Minibinder variants against reactive intermediate/imine deaminase

The target is reactive intermediate/imine deaminase from Pseudomonadota.

Target sequence: MKYKTVNKEKKNTPYSDAVEIGDFIQFSGMLGLGENGLVDGGVEAETHQIFKNLKDGLNYYDLDYSNVVKSLVMLKNMDDFPKFNEIYVSYFNEPLPVRSSFGVTDLAMGGCVEIEFLAHK

Starting binder sequence: SLSREEKNAILDAMLPAVSKALGQPVTFKDIVSADVYPFPDDKGNVYYAAIIYVEVGGRRYVVVAILNPDGSVEIMNVADITDLPR

Modelled complex:
């Protein structure tokens, strides 16, 4: 089984929530989307919401944050990088995932941050 | 932004879950520092995330917790950071 929707409720979106390839789980990029759309509060609130969403995705596969091996981080404004990093690091124990981070012109839904995660069983 | 009184009230609400997660009583005096982040949705429901630095039993911890709108608390991460630089 290669492709899955991991949300509690089914969505009609133009992409899968995750794909399982051997021992790896590759998640679609996550935005700070709560129950009613993008959470308010900028990069700080959105980052916490992303990790809340990631926890749900990991739990679907009986994994936790320690199974995350790579993060690809997109920020709308690189001035947010220090605030983002403080929150990001708090969700992991050593060893930390490998990571790429960079600035982008825009993100979907007007988000301040989007993160693509790769997990290993 | 949160007042000091609001921040402290949120942290107090989280302490029972923090104590359970660390397996020992944790009170406000054991909190070295904490950051609290509201993230209200577009309908005014408010979640609060906290990054809580705790010192108990000769060890240092960071605990990440979320207070949901219904008053429930989830522990998102616990790390023993005793051996890390201050």
């Amino acid at each position: 089984m290669k492709y899955k929707t991991v949300n509690k409720e089914k969505k009609n979106t133009p992409y899968s929530d995750a794909v399982e390839i051997g021992d790896f789980i590759q998640f679609s990029g996550m935005l700070g989307l709560g129950e009613n759309g993008l959470v308010d509060g900028g990069v700080e609130a959105e980052t916490h919401q992303i990790f809340k969403n990631l926890k749900d995705g990991l739990n679907y596969y009986d994994l936790d944050y320690s199974n995350v091996v790579k993060s690809l981080v997109m920020l709308k404004n690189m001035d947010d990088f220090p605030k983002f990093n403080e929150i990001y690091v708090s969700y992991f124990n050593e060893p930390l995932p490998v990571r790429s981070s960079f600035g982008v012109t825009d993100l979907a839904m007007g988000g301040c941050v989007e993160i693509e995660f790769l997990a290993h069983k | 932004s949160l007042s000091r009184e609001e921040k402290n009230a949120i942290l107090d609400a989280m302490l029972p879950a923090v104590s359970k997660a660390l397996g020992q009583p944790v009170t406000f005096k054991d909190i070295v520092s904490a950051d609290v982040y509201p993230f209200p949705d577009d309908k005014g429901n408010v979640y609060y995330a906290a990054i809580i630095y705790v010192e108990v039993g000769g060890r240092r911890y960071v605990v990440v917790a979320i207070l949901n709108p219904d008053g429930s608390v989830e522990i998102m991460n616990v790390a023993d950071i005793t051996d890390l630089p201050r």

All structures and binding effects here are computed, and only experiments could confirm them.

With F39D and D42N, predicted binding is weaker than for the starting design, which remains the reference. Binder Phe39, on the first strand, rests against target Val39, Ala45, His48 and Gln49, while binder loop residue Asp42 touches target Asn36. The variant has no reliable pose. Placing a charge in a partly nonpolar patch is a plausible cost, though the two mutations cannot be separated.

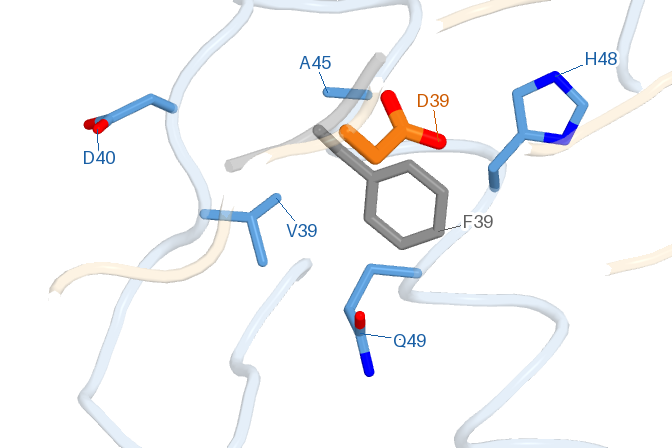
F39D beside target Val39, Asp40, Ala45, His48 and Gln49, with the old side chain gray, the new one orange and target residues blue. Each close-up shows one of several predicted models, with close polar atoms joined by dashes; the text goes by what most predictions agree on, which may be fewer bonds.

F39V with L84Q gives much weaker predicted binding and no dependable model of the complex. Valine is nonpolar but has less reach than the binder's Phe39 ring, and glutamine replaces a loop leucine that only grazes target Glu94. Lost packing at either site could contribute.

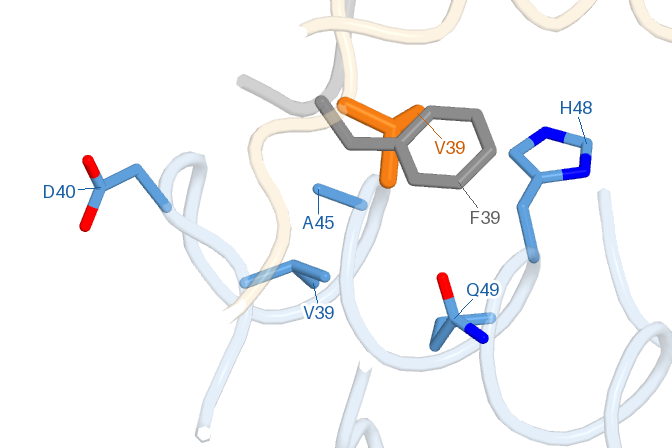
F39V overlaid on the reference pose, near target Val39, Ala45, His48 and Gln49.

The predicted effect of A49S with A79E is strongly negative. Binder Ala49, on the second strand, lies against target His48, and Ala79, on the fourth, brushes target Asn93. The new contacts are uncertain, but serine may bury an unpaired hydroxyl, and glutamate may bring its charge too near target Glu94.

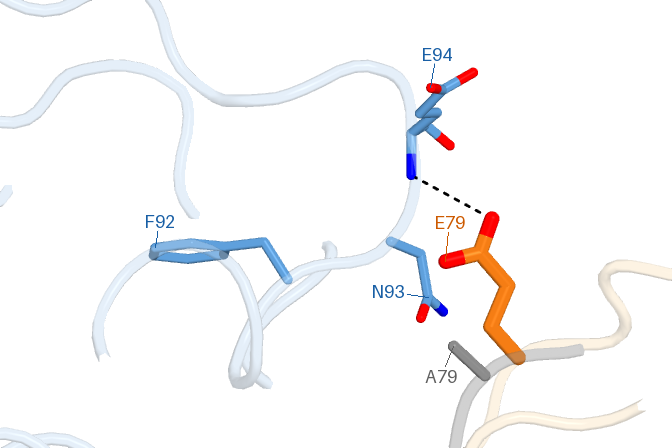
A79E beside target Phe92, Asn93 and Glu94.

Combining D42N and E74P makes a far poorer predicted binder, with no settled pose. In the reference, binder Asp42 touches target Asn36, and Glu74 forms a salt bridge from the fourth strand to target Lys52. Proline has neither a charge nor a backbone amide hydrogen, so it could both remove the bridge and disturb the strand. D42N is chemically milder, but its share is unknown.

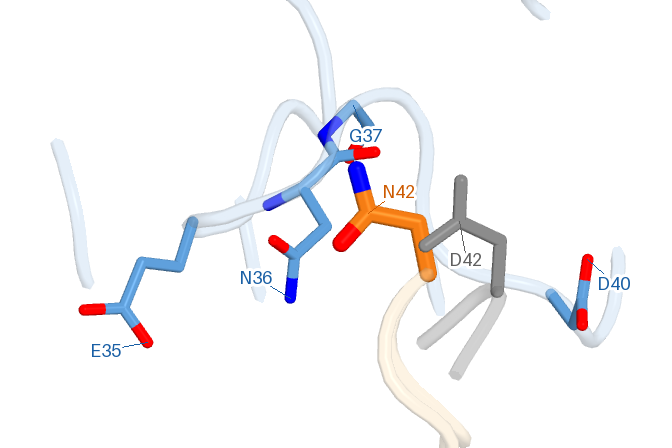
D42N overlaid on the reference pose, near target Glu35, Asn36, Gly37 and Asp40.

Y37W with D42Y leaves predicted binding essentially unchanged, and neither is kept. On the binder's first strand, Trp37 covers target Glu44, His48 and Ile87 as tyrosine does, and adds a hydrogen bond to Glu44. Binder Tyr42 leans on target Gly37 instead of Asn36. Position 37 appears to accept either aromatic ring, although the extra bond brings the pair no net gain.

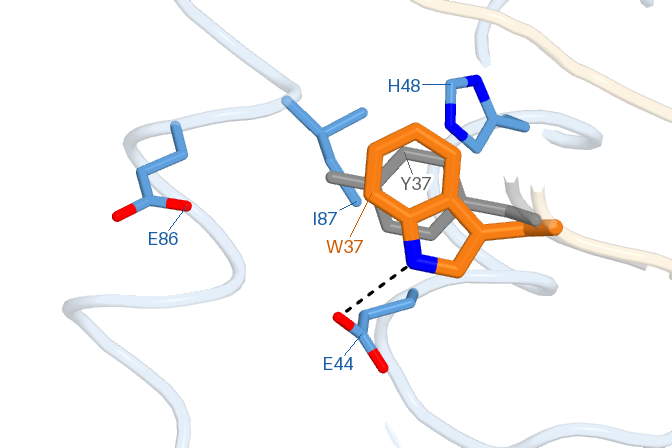
Y37W among target Glu44, His48, Glu86 and Ile87.

V64S alone sharply reduces predicted binding. Binder Val64, on the third strand, sits against Ser90 and Tyr91 of a target helix, whereas the serine variant cannot be placed reliably. A smaller, polar side chain probably fails to supply the nonpolar surface that suits the target's tyrosine ring.

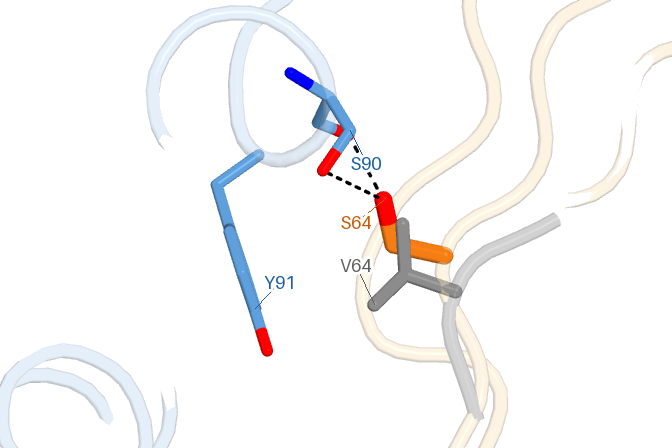
V64S beside target Ser90 and Tyr91.

For V64W with V78Y, predicted binding is much weaker and the pose is unresolved. Tryptophan may be too bulky for the space that binder Val64 fills against target Ser90 and Tyr91. Binder Val78 hydrogen-bonds to target Asn93 through its backbone, which tyrosine could also do, but a large ring might shift the fourth strand.

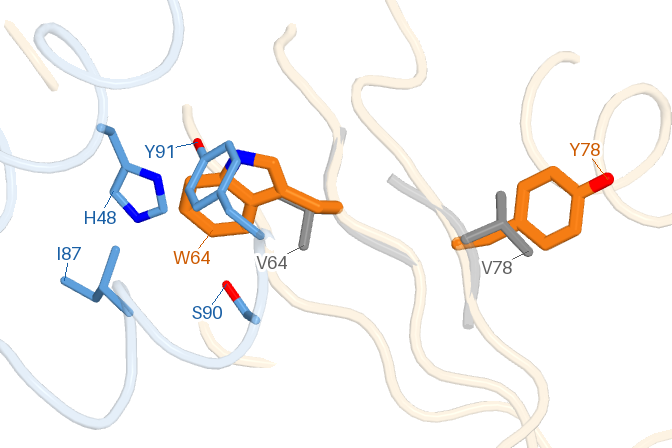
V64W and V78Y overlaid on the reference pose, near target His48, Ile87, Ser90 and Tyr91.

D41I with A49G has a negative predicted effect. Binder Asp41 hydrogen-bonds to target Asn36, which an isoleucine side chain cannot do. Glycine removes the methyl group that binder Ala49 sets against target His48 and may loosen the strand. Without a trustworthy pose, either explanation remains possible.

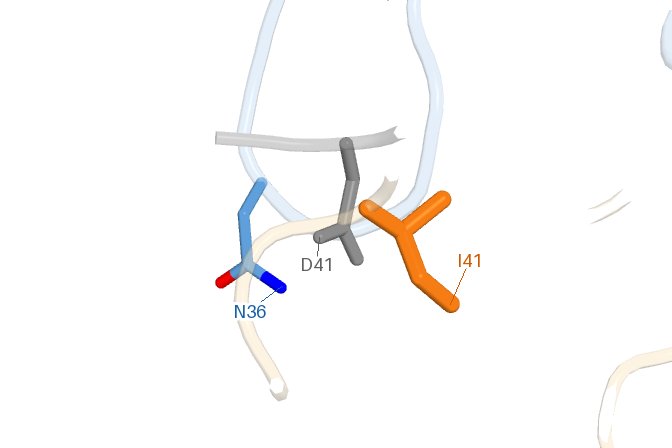
D41I beside target Asn36.

On its own, E74R makes predicted binding much weaker. The binder's salt bridge to target Lys52 depends on a negative charge here, and target Lys55 is also close. No clear pose emerges, but repulsion between arginine and these lysines is a likely cause.

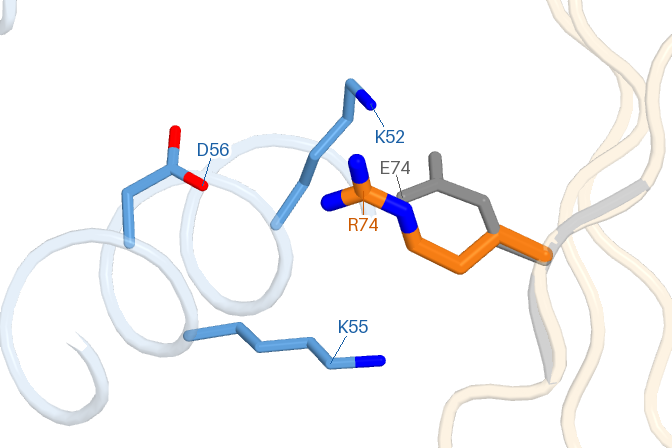
E74R overlaid on the reference pose, near target Lys52, Lys55 and Asp56.

N45Y with N68D improves predicted binding, and this variant replaces the starting design as the reference. Binder position 45 has no lasting target contact before or after, and position 68 only skims target Lys52 in both. Elsewhere, binder Glu74 gains packing and a salt bridge with target Lys55. Extra negative charge near the lysines may help, but the mutated residues' own contacts do not explain the gain.

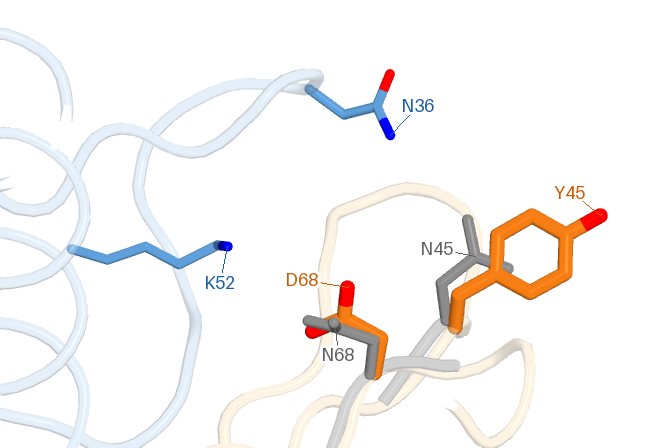
N68D and N45Y with target Asn36 and Lys52.

Against the new reference, F39L with M76R is a far poorer predicted binder and lacks a reliable pose. Leucine replaces the binder ring lying on target Val39, Ala45, His48 and Gln49. Binder Met76, on the fourth strand, nestles among target Lys52, Lys55 and Tyr91, where arginine would probably meet repulsion. Neither mutation is tested alone.

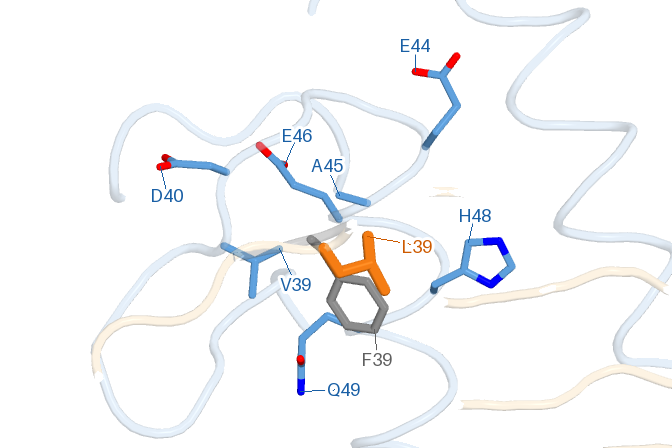
F39L overlaid on the reference pose, near target Val39, Ala45, His48 and Gln49.

Predicted binding is reduced by F39Y alone. Tyrosine adds only a hydroxyl to the binder's ring, yet the complex is no longer well defined. The patch around target Ala45 and His48 may lack room or a hydrogen-bond partner for that group.

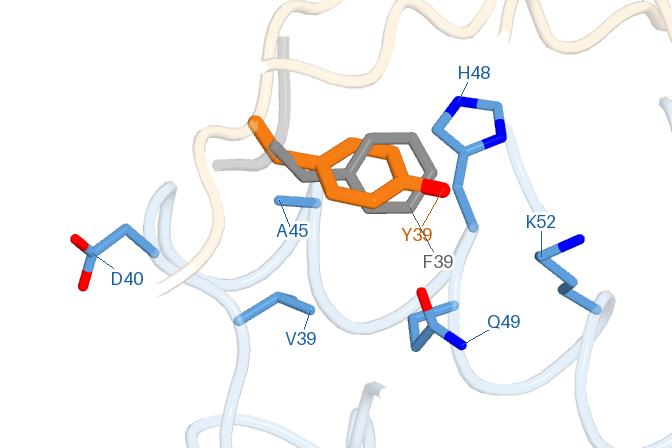
F39Y among target Val39, Asp40, Ala45, His48, Gln49 and Lys52.

V62R gives stronger predicted binding and joins the reference. Binder Val62, on the third strand, makes no persistent target contact. Arginine reaches the backbone of target Val89 and Phe92 with hydrogen bonds and lies against Ser90. Its long side chain likely suits the carbonyl oxygens exposed at the end of this helix.

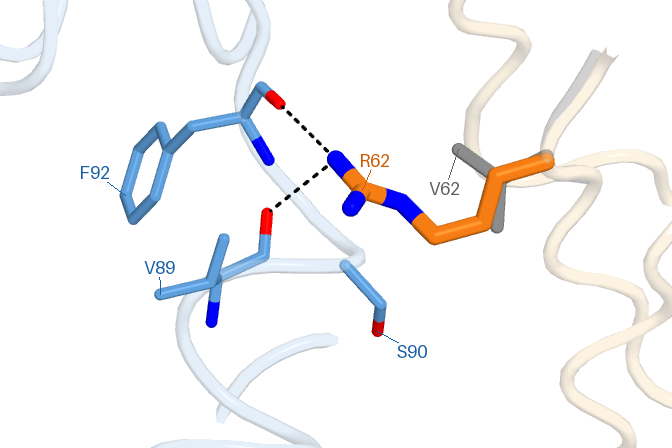
V62R beside target Val89, Ser90 and Phe92.

With K43G and R62Y, the predicted effect is strongly negative and the pose uncertain. Glycine removes the binder loop side chain that touches target Asn36. Tyrosine is unlikely to reproduce the bonds from binder Arg62 to the backbone of target Val89 and Phe92. Both losses may matter.

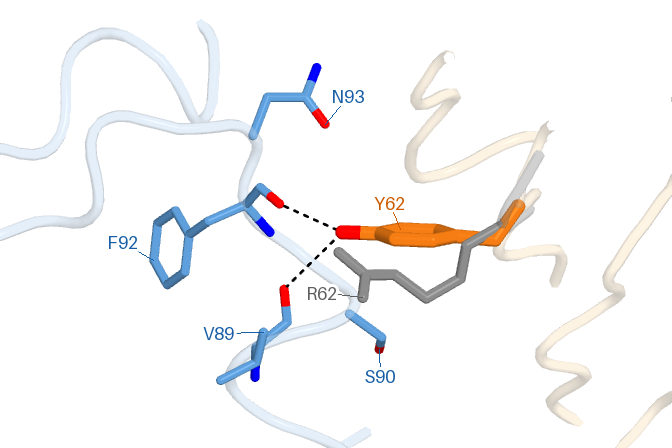
R62Y beside target Val89, Ser90, Phe92 and Asn93.

S33R with F39V makes a much better predicted binder, and both are carried forward. Binder loop residue Ser33 has no stable target contact, whereas Arg33 forms a salt bridge with target Glu86. Binder Val39 still touches target Val39 and Ala45 but gives up His48 and Gln49, while binder Tyr47 gains a hydrogen bond to Gln49. On the binder's fourth strand, Glu74 loses its packing against target Lys55, Ile75 its backbone bond to that lysine, and Met76 its contact with target Lys52.

The new salt bridge plausibly drives the gain, though no variant isolates it. F39V also appears in the much weaker predicted binder carrying L84Q, so that earlier result does not rule out valine here.

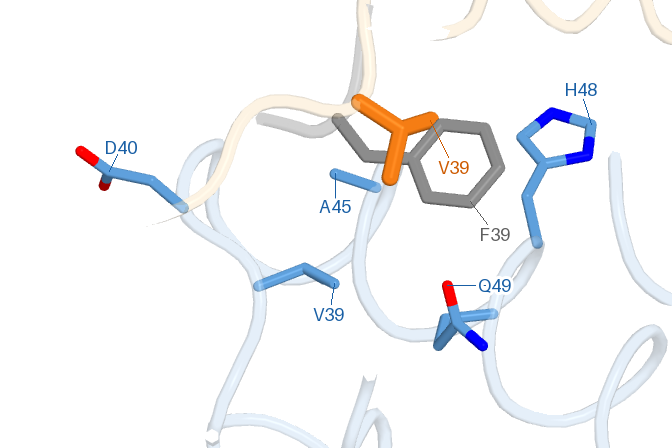
F39V among target Val39, Asp40, Ala45, His48 and Gln49.

Predicted binding is improved by D35P with D42K, and both enter the reference. Binder loop residue Asp35 holds a negative charge near target Glu86, while neutral proline only brushes it. Binder position 42 trades a marginal contact with target Asn36 for a salt bridge to Asp40. Binder Tyr53 now hydrogen-bonds to target Glu86, Ile51 exchanges target His48 for Glu86, and Arg62 adds packing against target Val89. Relieved repulsion and the new charge pair may both contribute.

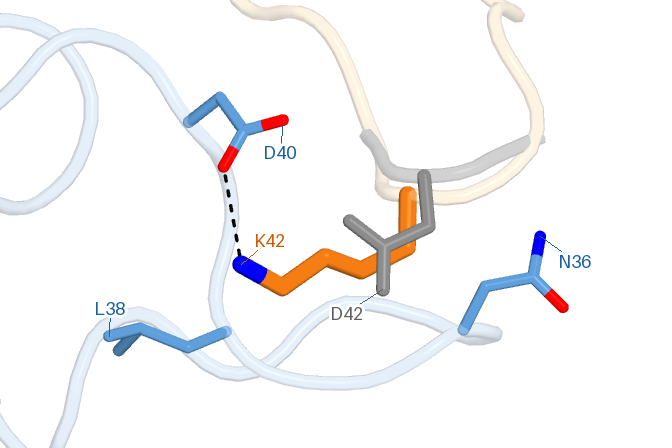
D42K beside target Asn36, Leu38 and Asp40.

This variant is the best overall, with much stronger predicted binding than the starting design. It carries S33R, D35P, F39V, D42K, N45Y, V62R and N68D.

Final binder sequence: SLSREEKNAILDAMLPAVSKALGQPVTFKDIVRAPVYPVPDKKGYVYYAAIIYVEVGGRRYRVVAILDPDGSVEIMNVADITDLPR

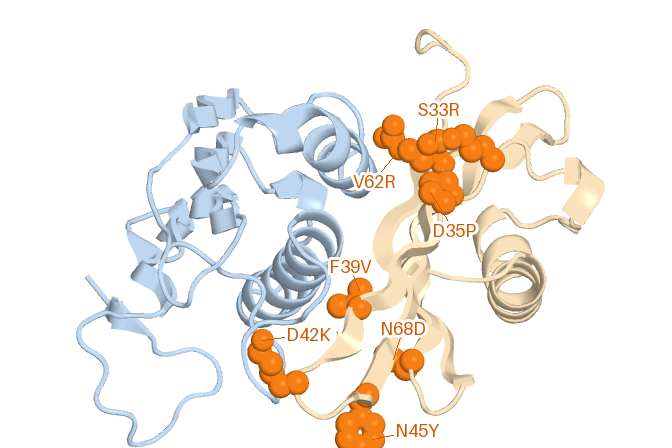
The final complex, with the target pale blue, the binder pale orange and side chains that differ from the start as orange spheres.

Against this target, the predictions favor a closely fitted, largely nonpolar sheet face. On the binder, that means an aromatic residue at 37 over target Glu44, His48 and Ile87, valine at 64 against target Ser90 and Tyr91, and probably alanine at 49 and methionine at 76. Position 39 accommodates phenylalanine or, alongside Arg33, valine. Backbone hydrogen bonds from binder Pro40 to target Asp40 and from binder Val78 to target Asn93 appear in both the starting and final models, as do bonds from binder Asn77 to the backbone of target Ser90 and Tyr91.

Around this face, the predictions favor arginine at binder position 62 for the target's helix end and glutamate at 74 for target Lys52 and Lys55. Paired mutations also support positive residues at binder 33 and 42, facing target Glu86 and Asp40, and a neutral residue at 35. They disfavor serine at binder 64, tyrosine at 39 and arginine at 74, and, less certainly, aspartate at 39, tyrosine at 62, tryptophan at 64, proline at 74 and arginine at 76.